Client: The target is the lysozyme inhibitor LprI-like N-terminal domain-containing protein from Sphingobium.

Target sequence: MPVSAYAASCDAPRNGFDNVYCFAKVYMDLDRQLNENYVALMKLLNPAQKQVLRDGQRGWIAARDKQCYRSEGNSNAVNIDCALSTTRGRIQFLSDRLAECRGTGCNLSKLGRVGDS

Starting antibody Fv, each chain numbered sequentially: VH: EVKLLESGGGLVQPGGSLKLSCAASGFGFYTSAMNWVRQAPGKGLEWIGEIEPDPTFTNYTPSLKDKFIISRDNAKNTLYLQMIKVRSEDTALYYCVREIMLLMLFHSWGQGTLVTVSA VL: QAVVTQESALTTSPGETVTLTCRSSTGAVNPRQLANWVQEKPDHLFTGLIGGTSIRLPGVPARFSGSLIGDKAALTITGAQTEDEAIYFCALATRSHSVFGGGTKLTVL

Backbone model:
Amino acid sequence: MPVSAYAASCDAPRNGFDNVYCFAKVYMDLDRQLNENYVALMKLLNPAQKQVLRDGQRGWIAARDKQCYRSEGNSNAVNIDCALSTTRGRIQFLSDRLAECRGTGCNLSKLGRVGDS
Amino acid sequence: EVKLLESGGGLVQPGGSLKLSCAASGFGFYTSAMNWVRQAPGKGLEWIGEIEPDPTFTNYTPSLKDKFIISRDNAKNTLYLQMIKVRSEDTALYYCVREIMLLMLFHSWGQGTLVTVSA
Amino acid sequence: QAVVTQESALTTSPGETVTLTCRSSTGAVNPRQLANWVQEKPDHLFTGLIGGTSIRLPGVPARFSGSLIGDKAALTITGAQTEDEAIYFCALATRSHSVFGGGTKLTVL
């Protein structure tokens, strides 16, 4: 199946992406965007700062899982809208840190933040 | 489609060296963390180490730190594992693994390349 | 060093719910260990199922779910199918490396 056909059918989902192909495509694109920002930021950091950023990213993964994980007693399903929204927020968080490093100087106090994109 | 193809395995004598390669395609290799994992005969999986998209940032299982060197060539979409002074317990299938960094998930695995260490 | 422990083998039947567990020798599994579940089918065909404790990628069957139950990470297969017969490995992260469990051989009869 052509990838463009799935991308076109996913442009207007009602409440997030229920279709397995649509969610997979969008989620993997967000992964690519996140990683591009992460890599660009890592290149501007010294080894100790790289470790701080990496630790922050791992903590963010755990926090997103907790935030978007349905409560105990419900199905063990990820809330798709939550997962997409928090991921877009993290992409922006990394973009903001990158812009600071390229501009007035890295905001090192925020580098290891886990929550609140 | 993600594809990972390991190569460079074979017979090697104890004390010898061997360099494994993994050709990658179908994803943004230069933005992915890559991992090596091995499985000795009759044993489970052992994580060897990872290399971040920044090739200077590597991590290893502490007990294996001096036995292996992970490197990558982002221009060639290739991951490498240099094995140093191999011993018989290094006999295993060696897997190249793409991590989905958003999840810290060992999602995509190659078919493995067999290293046999014998006199 | 941490040892990650899994059941060596479990048997279930098609349609049944089965839960595989993943225990750390260092204490209760916490979310920052980012529990990972990997499926091995013949011949050495490995596929990642779950990362970050409970996050399943689209394309992984919905019957697979990950969670923390008590002090362990868990993989639950709700409505097991014959093609789920496989070896399942969990992995737990530390700050600098990951540790795999010994694997659980799941038989579906």
């Amino acid at each position: 199946m052509p990838v463009s056909a799935y991308a076109a059918s996913c442009d207007a989902p009602r409440n997030g992406f229920d279709n397995v192909y649509c969610f997979a495509k969008v989620y993997m694109d967000l992964d690519r965007q996140l990683n591009e920002n992460y890599v660009a930021l890592m290149k501007l950091l010294n080894p100790a700062q790289k470790q701080v950023l990496r630790d922050g990213q791992r903590g963010w993964i755990a926090a997103r899982d907790k935030q978007c994980y349905r409560s105990e007693g419900n199905s063990n399903a990820v809330n798709i809208d939550c997962a997409l929204s928090t991921t877009r927020g993290r992409i922006q968080f990394l973009s903001d840190r990158l812009a600071e490093c390229r501009g007035t100087g890295c905001n090192l106090s925020k580098l290891g933040r886990v929550g609140d994109s | 489609e993600v594809k990972l193809l390991e190569s460079g395995g074979g017979l090697v004598q104890p004390g010898g060296s061997l360099k494994l390669s993994c050709a990658a395609s179908g994803f943004g290799f230069y933005t992915s963390a890559m991992n090596w994992v091995r499985q000795a005969p009759g044993k489970g999986l052992e994580w060897i180490g990872e290399i971040e998209p920044d090739p200077t940032f590597t991590n290893y299982t502490p007990s294996l730190k001096d036995k292996f060197i992970i490197s990558r060539d982002n221009a060639k979409n290739t991951l490498y594992l240099q094995m140093i002074k191999v011993r018989s317990e290094d006999t295993a299938l060696y897997y190249c693994v793409r991590e989905i960094m958003l999840l810290m998930l060992f999602h995509s695995w190659g078919q493995g390349t067999l290293v046999t260490v014998s006199a | 060093q941490a040892v990650v422990t899994q059941e060596s083998a479990l048997t279930t039947s098609p349609g049944e719910t089965v839960t595989l567990t993943c225990r750390s020798s260092t204490g209760a599994v916490n979310p920052r260990q980012l529990a990972n579940w990997v499926q091995e089918k013949p011949d050495h065909l490995f596929t990642g199922l779950i990362g970050g404790t409970s996050i399943r990628l689209p394309g992984v069957p919905a019957r697979f779910s990950g969670s923390l139950i008590g002090d362990k990470a868990a993989l639950t297969i709700t409505g097991a199918q014959t093609e789920d017969e496989a070896i399942y490995f969990c992995a737990l992260a530390t700050r600098s490396h990951s540790v795999f469990g010994g694997g659980t051989k799941l038989t579906v009869l």

Consultant: All structures and changes in binding here are predictions, not measurements.

Client: What does H:Phe57→Gln/L:Ala93→Tyr do?

Consultant: It scores below the starting design, our template. H:Phe57 rests against the target's Met42, Lys50, Gln51 and Arg54 (target residues carry no prefix), whereas glutamine reaches only Lys50. L:Tyr93 settles against Arg58, which alanine only grazes. Losing the broad aromatic face may outweigh that gain, though the trial cannot separate the mutations.

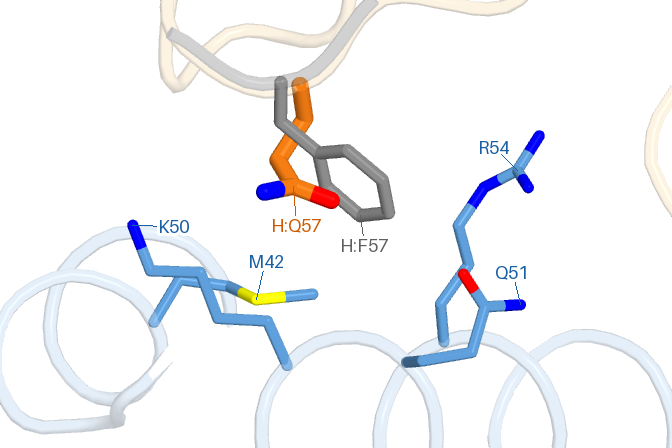
H:Phe57→Gln near Met42, Lys50, Gln51 and Arg54, with the old side chain gray, the new one orange and target residues blue. In every panel, a dashed line is a polar contact in that particular model; the text counts only contacts that most of the models share.

Client: And H:Leu103→Arg/L:Arg95→Lys?

Consultant: That ranks lower than the template. In CDR-H3, H:Arg103 trades leucine's contact with Tyr27 for a salt bridge to Asp65. L:Lys95 keeps none of arginine's contacts, including its salt bridge to Asp55, and the antibody shifts. Preserving a charge need not preserve its interactions.

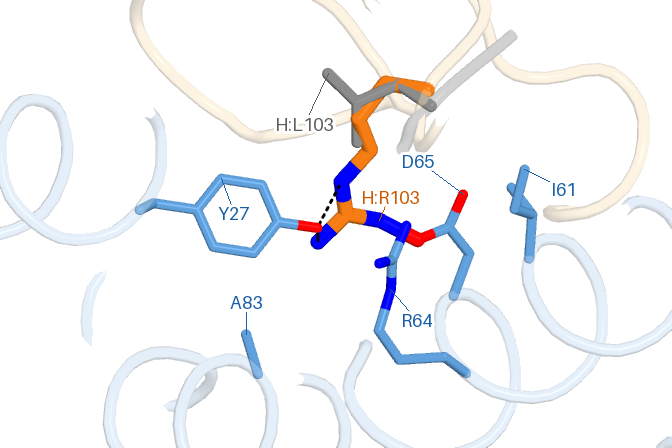
H:Leu103→Arg with Tyr27, Ile61, Arg64, Asp65 and Ala83.

Client: What about L:Pro31→Ser?

Consultant: It scores about level, so the template stays. This CDR-L1 proline brushes Ala62, and serine brushes Tyr69. As the pose moves, H:Met101 leaves Asn35 and Tyr38 and gains a backbone hydrogen bond to Asp31, while H:Glu50 loses its salt bridge to Arg54. Gains and losses seem to cancel.

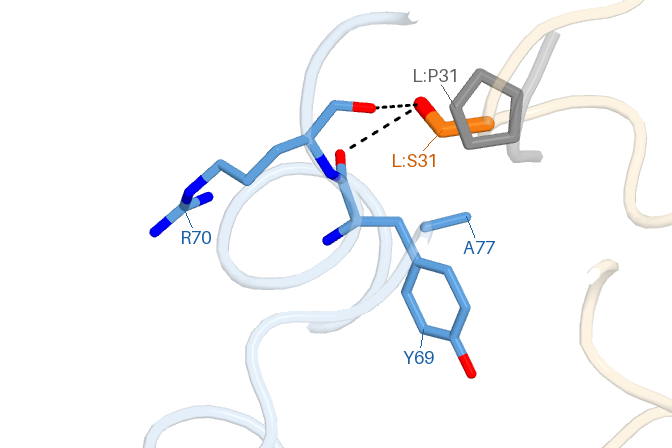
L:Pro31→Ser near Tyr69, Arg70 and Ala77, with the old binder laid onto the new pose.

Client: How does H:Met101→Leu/L:Arg95→Val fare?

Consultant: Below the template. H:Leu101 keeps methionine's contacts with Asn35 and Tyr38, adding Leu34 and a backbone hydrogen bond to Asp31. L:Val95 bonds to Arg58 through its backbone but cannot replace the salt bridge to Asp55. That loss is a plausible cause, though neither mutation is tested alone.

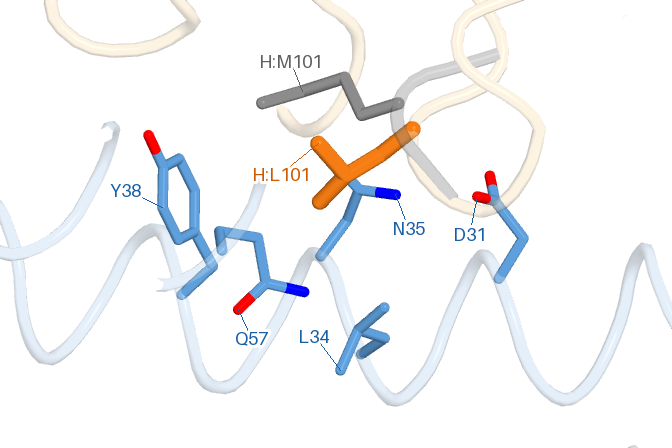
H:Met101→Leu with Asp31, Leu34, Asn35, Tyr38 and Gln57.

Client: What happens with H:Thr31→Lys/L:Thr53→Tyr?

Consultant: The pair ranks far lower. H:Thr31 makes a backbone hydrogen bond to Asn35; lysine instead forms a salt bridge with Glu36 but sits near the like-charged Arg32. L:Tyr53 lies against Asp65, which threonine hardly reaches, and hydrogen-bonds to the Lys66 backbone. Repulsion and the lost bond may contribute despite the new contacts.

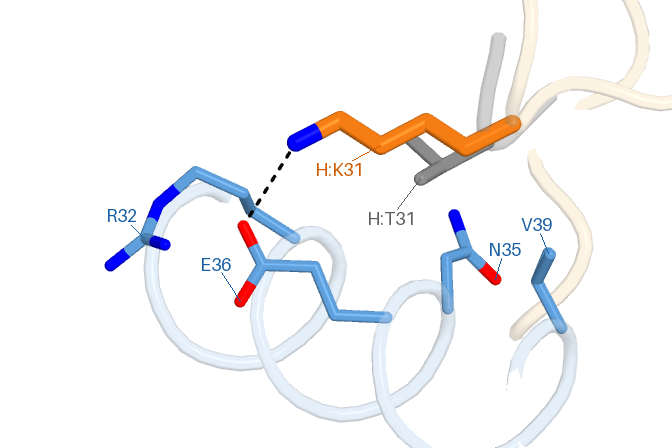
H:Thr31→Lys with Arg32, Asn35, Glu36 and Val39.

Client: And H:Tyr30→Glu?

Consultant: Its rank is essentially unchanged, and the template stands. The CDR-H1 tyrosine hydrogen-bonds to Glu36, while glutamate only skims Val39. The antibody repositions, losing the salt bridge from H:Glu50 to Arg54 and gaining one from H:Glu52 to Arg58. The tyrosine's bond therefore looks replaceable.

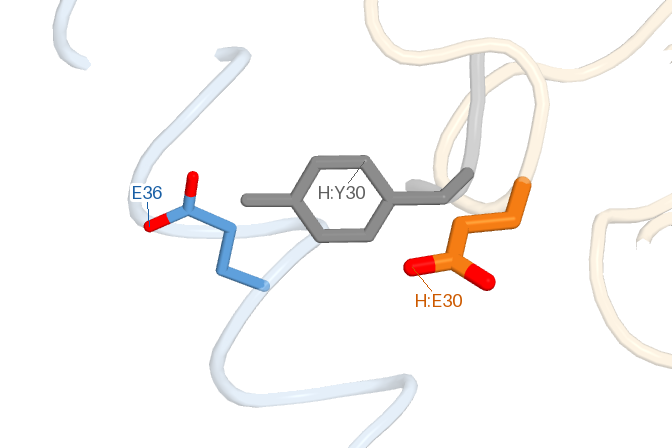
H:Tyr30→Glu beside Glu36.

Client: What does L:Leu34→Thr give?

Consultant: It scores above the template and takes its place. Leucine, in CDR-L1, touches Arg58, Ile61 and Ala62, while threonine has no stable contact. The pose shifts: H:Asp54 leans on Lys50 and H:Ile100 on Asp31, and H:Met101 exchanges Asn35 and Tyr38 for a backbone hydrogen bond to Asp31. A smaller side chain may let the antibody seat better. However, L:Pro31→Ser makes similar exchanges without benefit, so contacts do not fully explain the gain.

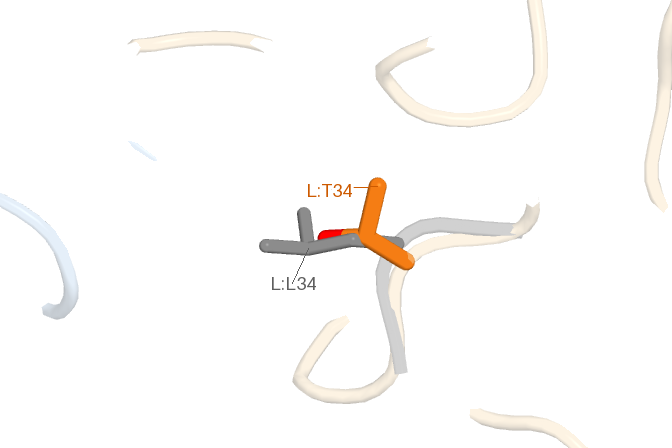
L:Leu34→Thr, with the old binder laid onto the new pose and no target residue near enough to draw.

Client: With L:Thr34 in place, what about H:Leu102→Asn/L:Pro58→Trp?

Consultant: This ranks lower than the new template. H:Leu102 nestles among Tyr27, Asp31, Leu34 and Trp60. Asparagine hydrogen-bonds to Asp31 and Asn35 but loses both aromatic neighbors. In CDR-L2, tryptophan reaches Tyr21 instead of proline's Ala24, Lys25 and Met28. Polar bonds may repay lost hydrophobic burial poorly, though either mutation could be responsible.

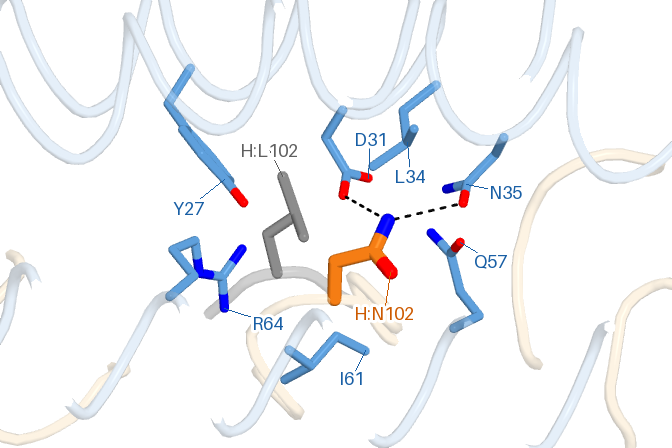
H:Leu102→Asn with Tyr27, Asp31, Leu34, Asn35, Gln57, Ile61 and Arg64.

Client: And H:Phe57→Asp/L:Pro58→Gln?

Consultant: It scores far below the template. No reliable pose emerges, so the new contacts are unknown. The phenylalanine covers Met42, Lys50 and Arg54, and the proline covers Ala24, Lys25 and Met28. Making both nonpolar anchors polar probably removes support at two separate places.

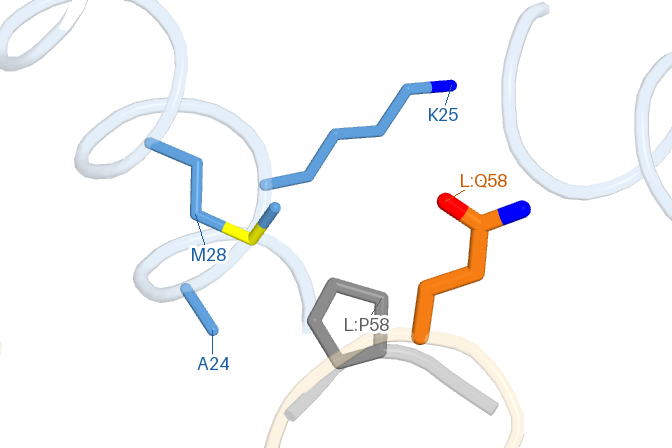
L:Pro58→Gln near Ala24, Lys25 and Met28, with the variant laid onto the template's pose.

Client: How about H:Gly28→Thr/H:Tyr30→Ser?

Consultant: A lower rank than the template. Neither residue at H:28 engages the target consistently. H:Tyr30 now rests on Val39, which serine scarcely reaches, and H:Asp54 loses its packing against Lys50. Since glutamate at H:30 is tolerated in the starting design, the cost may reflect the new pose, serine's small size or the loss of glycine's flexibility.

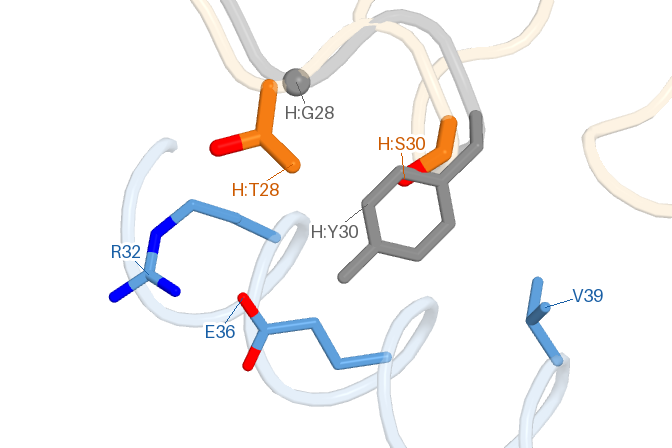
H:Gly28→Thr/H:Tyr30→Ser with Arg32, Glu36 and Val39.

Client: What comes of H:Leu102→Tyr/L:Arg95→Lys?

Consultant: Those together score far below the template. H:Tyr102 retains the backbone hydrogen bonds to Asp31 and Arg64, reaches Ile61 and hydrogen-bonds to Gln57, but loses Tyr27. L:Lys95 keeps arginine's backbone bond to Arg58. The site may fit leucine better than a large ring, but these modest contact changes do not explain so steep a drop.

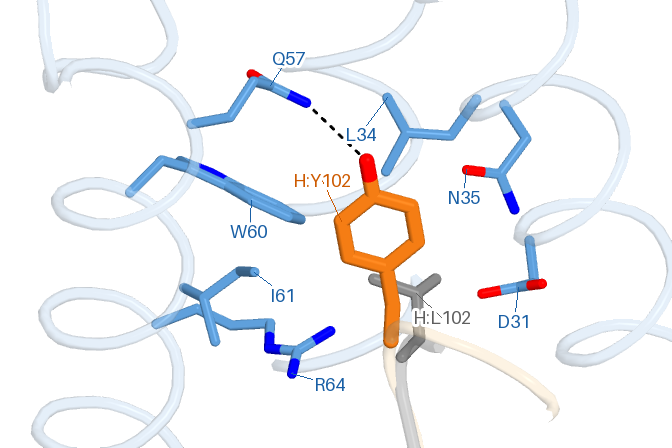
H:Leu102→Tyr with Asp31, Leu34, Asn35, Gln57, Trp60, Ile61 and Arg64.

Client: And H:Thr56→Tyr/H:Met101→Phe?

Consultant: It ranks higher and becomes the template. In CDR-H2, tyrosine reaches Pro47, where threonine has no lasting contact. H:Phe101 keeps methionine's backbone hydrogen bond to Asp31 and adds packing against Leu34, Gln57 and Ile61. Its neighbor H:Leu102 gains Leu30 and Thr87. Both rings plausibly bury more nonpolar surface, and the credit belongs to the pair.

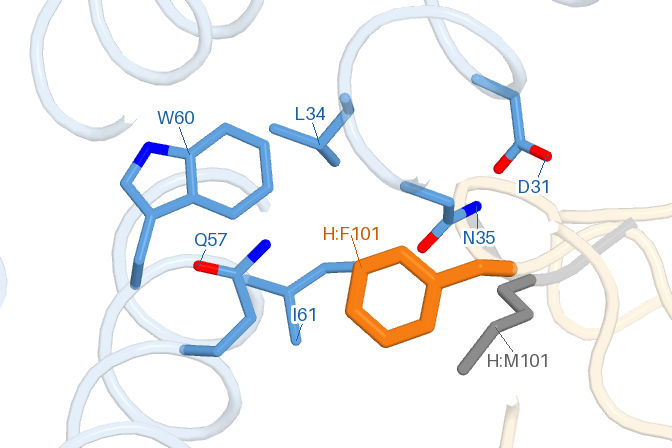
H:Met101→Phe with Asp31, Leu34, Asn35, Gln57, Trp60 and Ile61.

Client: Carrying both forward, what does H:Asp54→Asn do?

Consultant: The variant scores far below the template. This CDR-H2 aspartate lies against Met42 and Lys50 and forms a salt bridge with the lysine. With asparagine, no dependable pose is found. The two side chains are nearly the same shape, which suggests the negative charge is what matters.

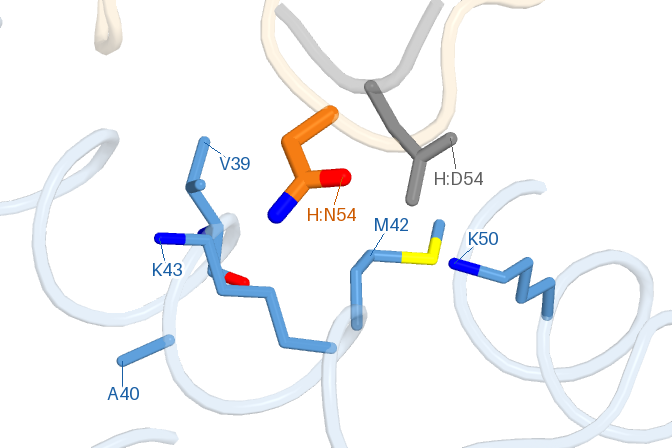
H:Asp54→Asn near Val39, Ala40, Met42, Lys43 and Lys50, with the variant laid onto the template's pose.

Client: What about H:Ile100→Asn?

Consultant: Far lower than the template is where it ranks. Isoleucine presses against Asp31, and asparagine hydrogen-bonds to it instead. Meanwhile H:Leu102 loses Thr87 and its backbone bond to Arg64, and H:Thr31 loses its backbone bond to Asn35. The branched hydrophobic side chain probably helps hold CDR-H3 in place.

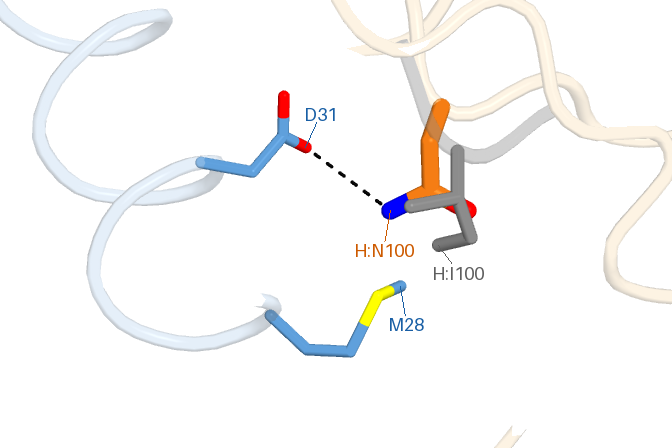
H:Ile100→Asn with Met28 and Asp31.

Client: Which design is best overall?

Consultant: The one carrying H:Thr56→Tyr/H:Met101→Phe/L:Leu34→Thr. It ranks far higher than the start in predicted binding, with a confidently modelled interface.

Its sequence is: VH: EVKLLESGGGLVQPGGSLKLSCAASGFGFYTSAMNWVRQAPGKGLEWIGEIEPDPYFTNYTPSLKDKFIISRDNAKNTLYLQMIKVRSEDTALYYCVREIFLLMLFHSWGQGTLVTVSA VL: QAVVTQESALTTSPGETVTLTCRSSTGAVNPRQTANWVQEKPDHLFTGLIGGTSIRLPGVPARFSGSLIGDKAALTITGAQTEDEAIYFCALATRSHSVFGGGTKLTVL

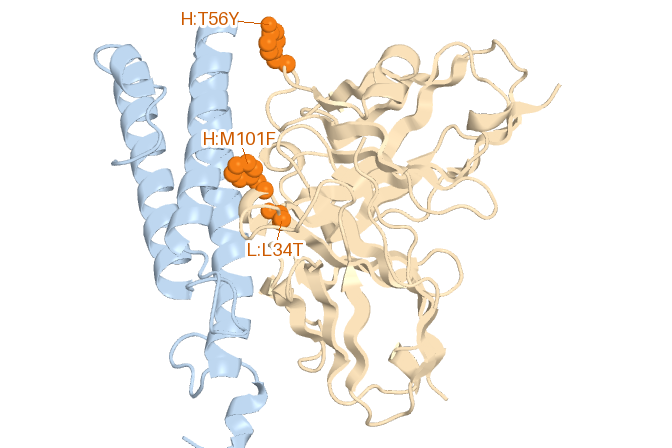
The whole final complex, with the target pale blue, the antibody pale orange and side chains that differ from the start as orange spheres.

Client: What does this target want from a binder?

Consultant: The predictions favor a hydrophobic CDR-H3 set against the target's helices. That means isoleucine at H:100, phenylalanine at H:101 against Leu34 and Ile61, and leucine at H:102 among Tyr27, Leu30, Leu34 and Trp60, with backbone hydrogen bonds to Asp31 and Arg64. H:Leu103 adds to the cover over Tyr27.

In CDR-H2 they favor acids facing the basic patch, H:Asp54 at Lys50 and H:Glu52 at Arg54 and Arg58, alongside aromatic rings at H:56 and H:57. On the light chain they favor the smaller threonine at L:34 and retaining L:Pro58 and L:Arg95.

The single mutations argue most clearly against neutralizing H:Asp54 or making H:Ile100 polar. The paired ones suggest, less firmly, avoiding polar residues at H:57, asparagine or tyrosine at H:102, and a positive charge at H:31 beside Arg32. A new hydrogen bond or salt bridge is not expected to help when it costs existing packing.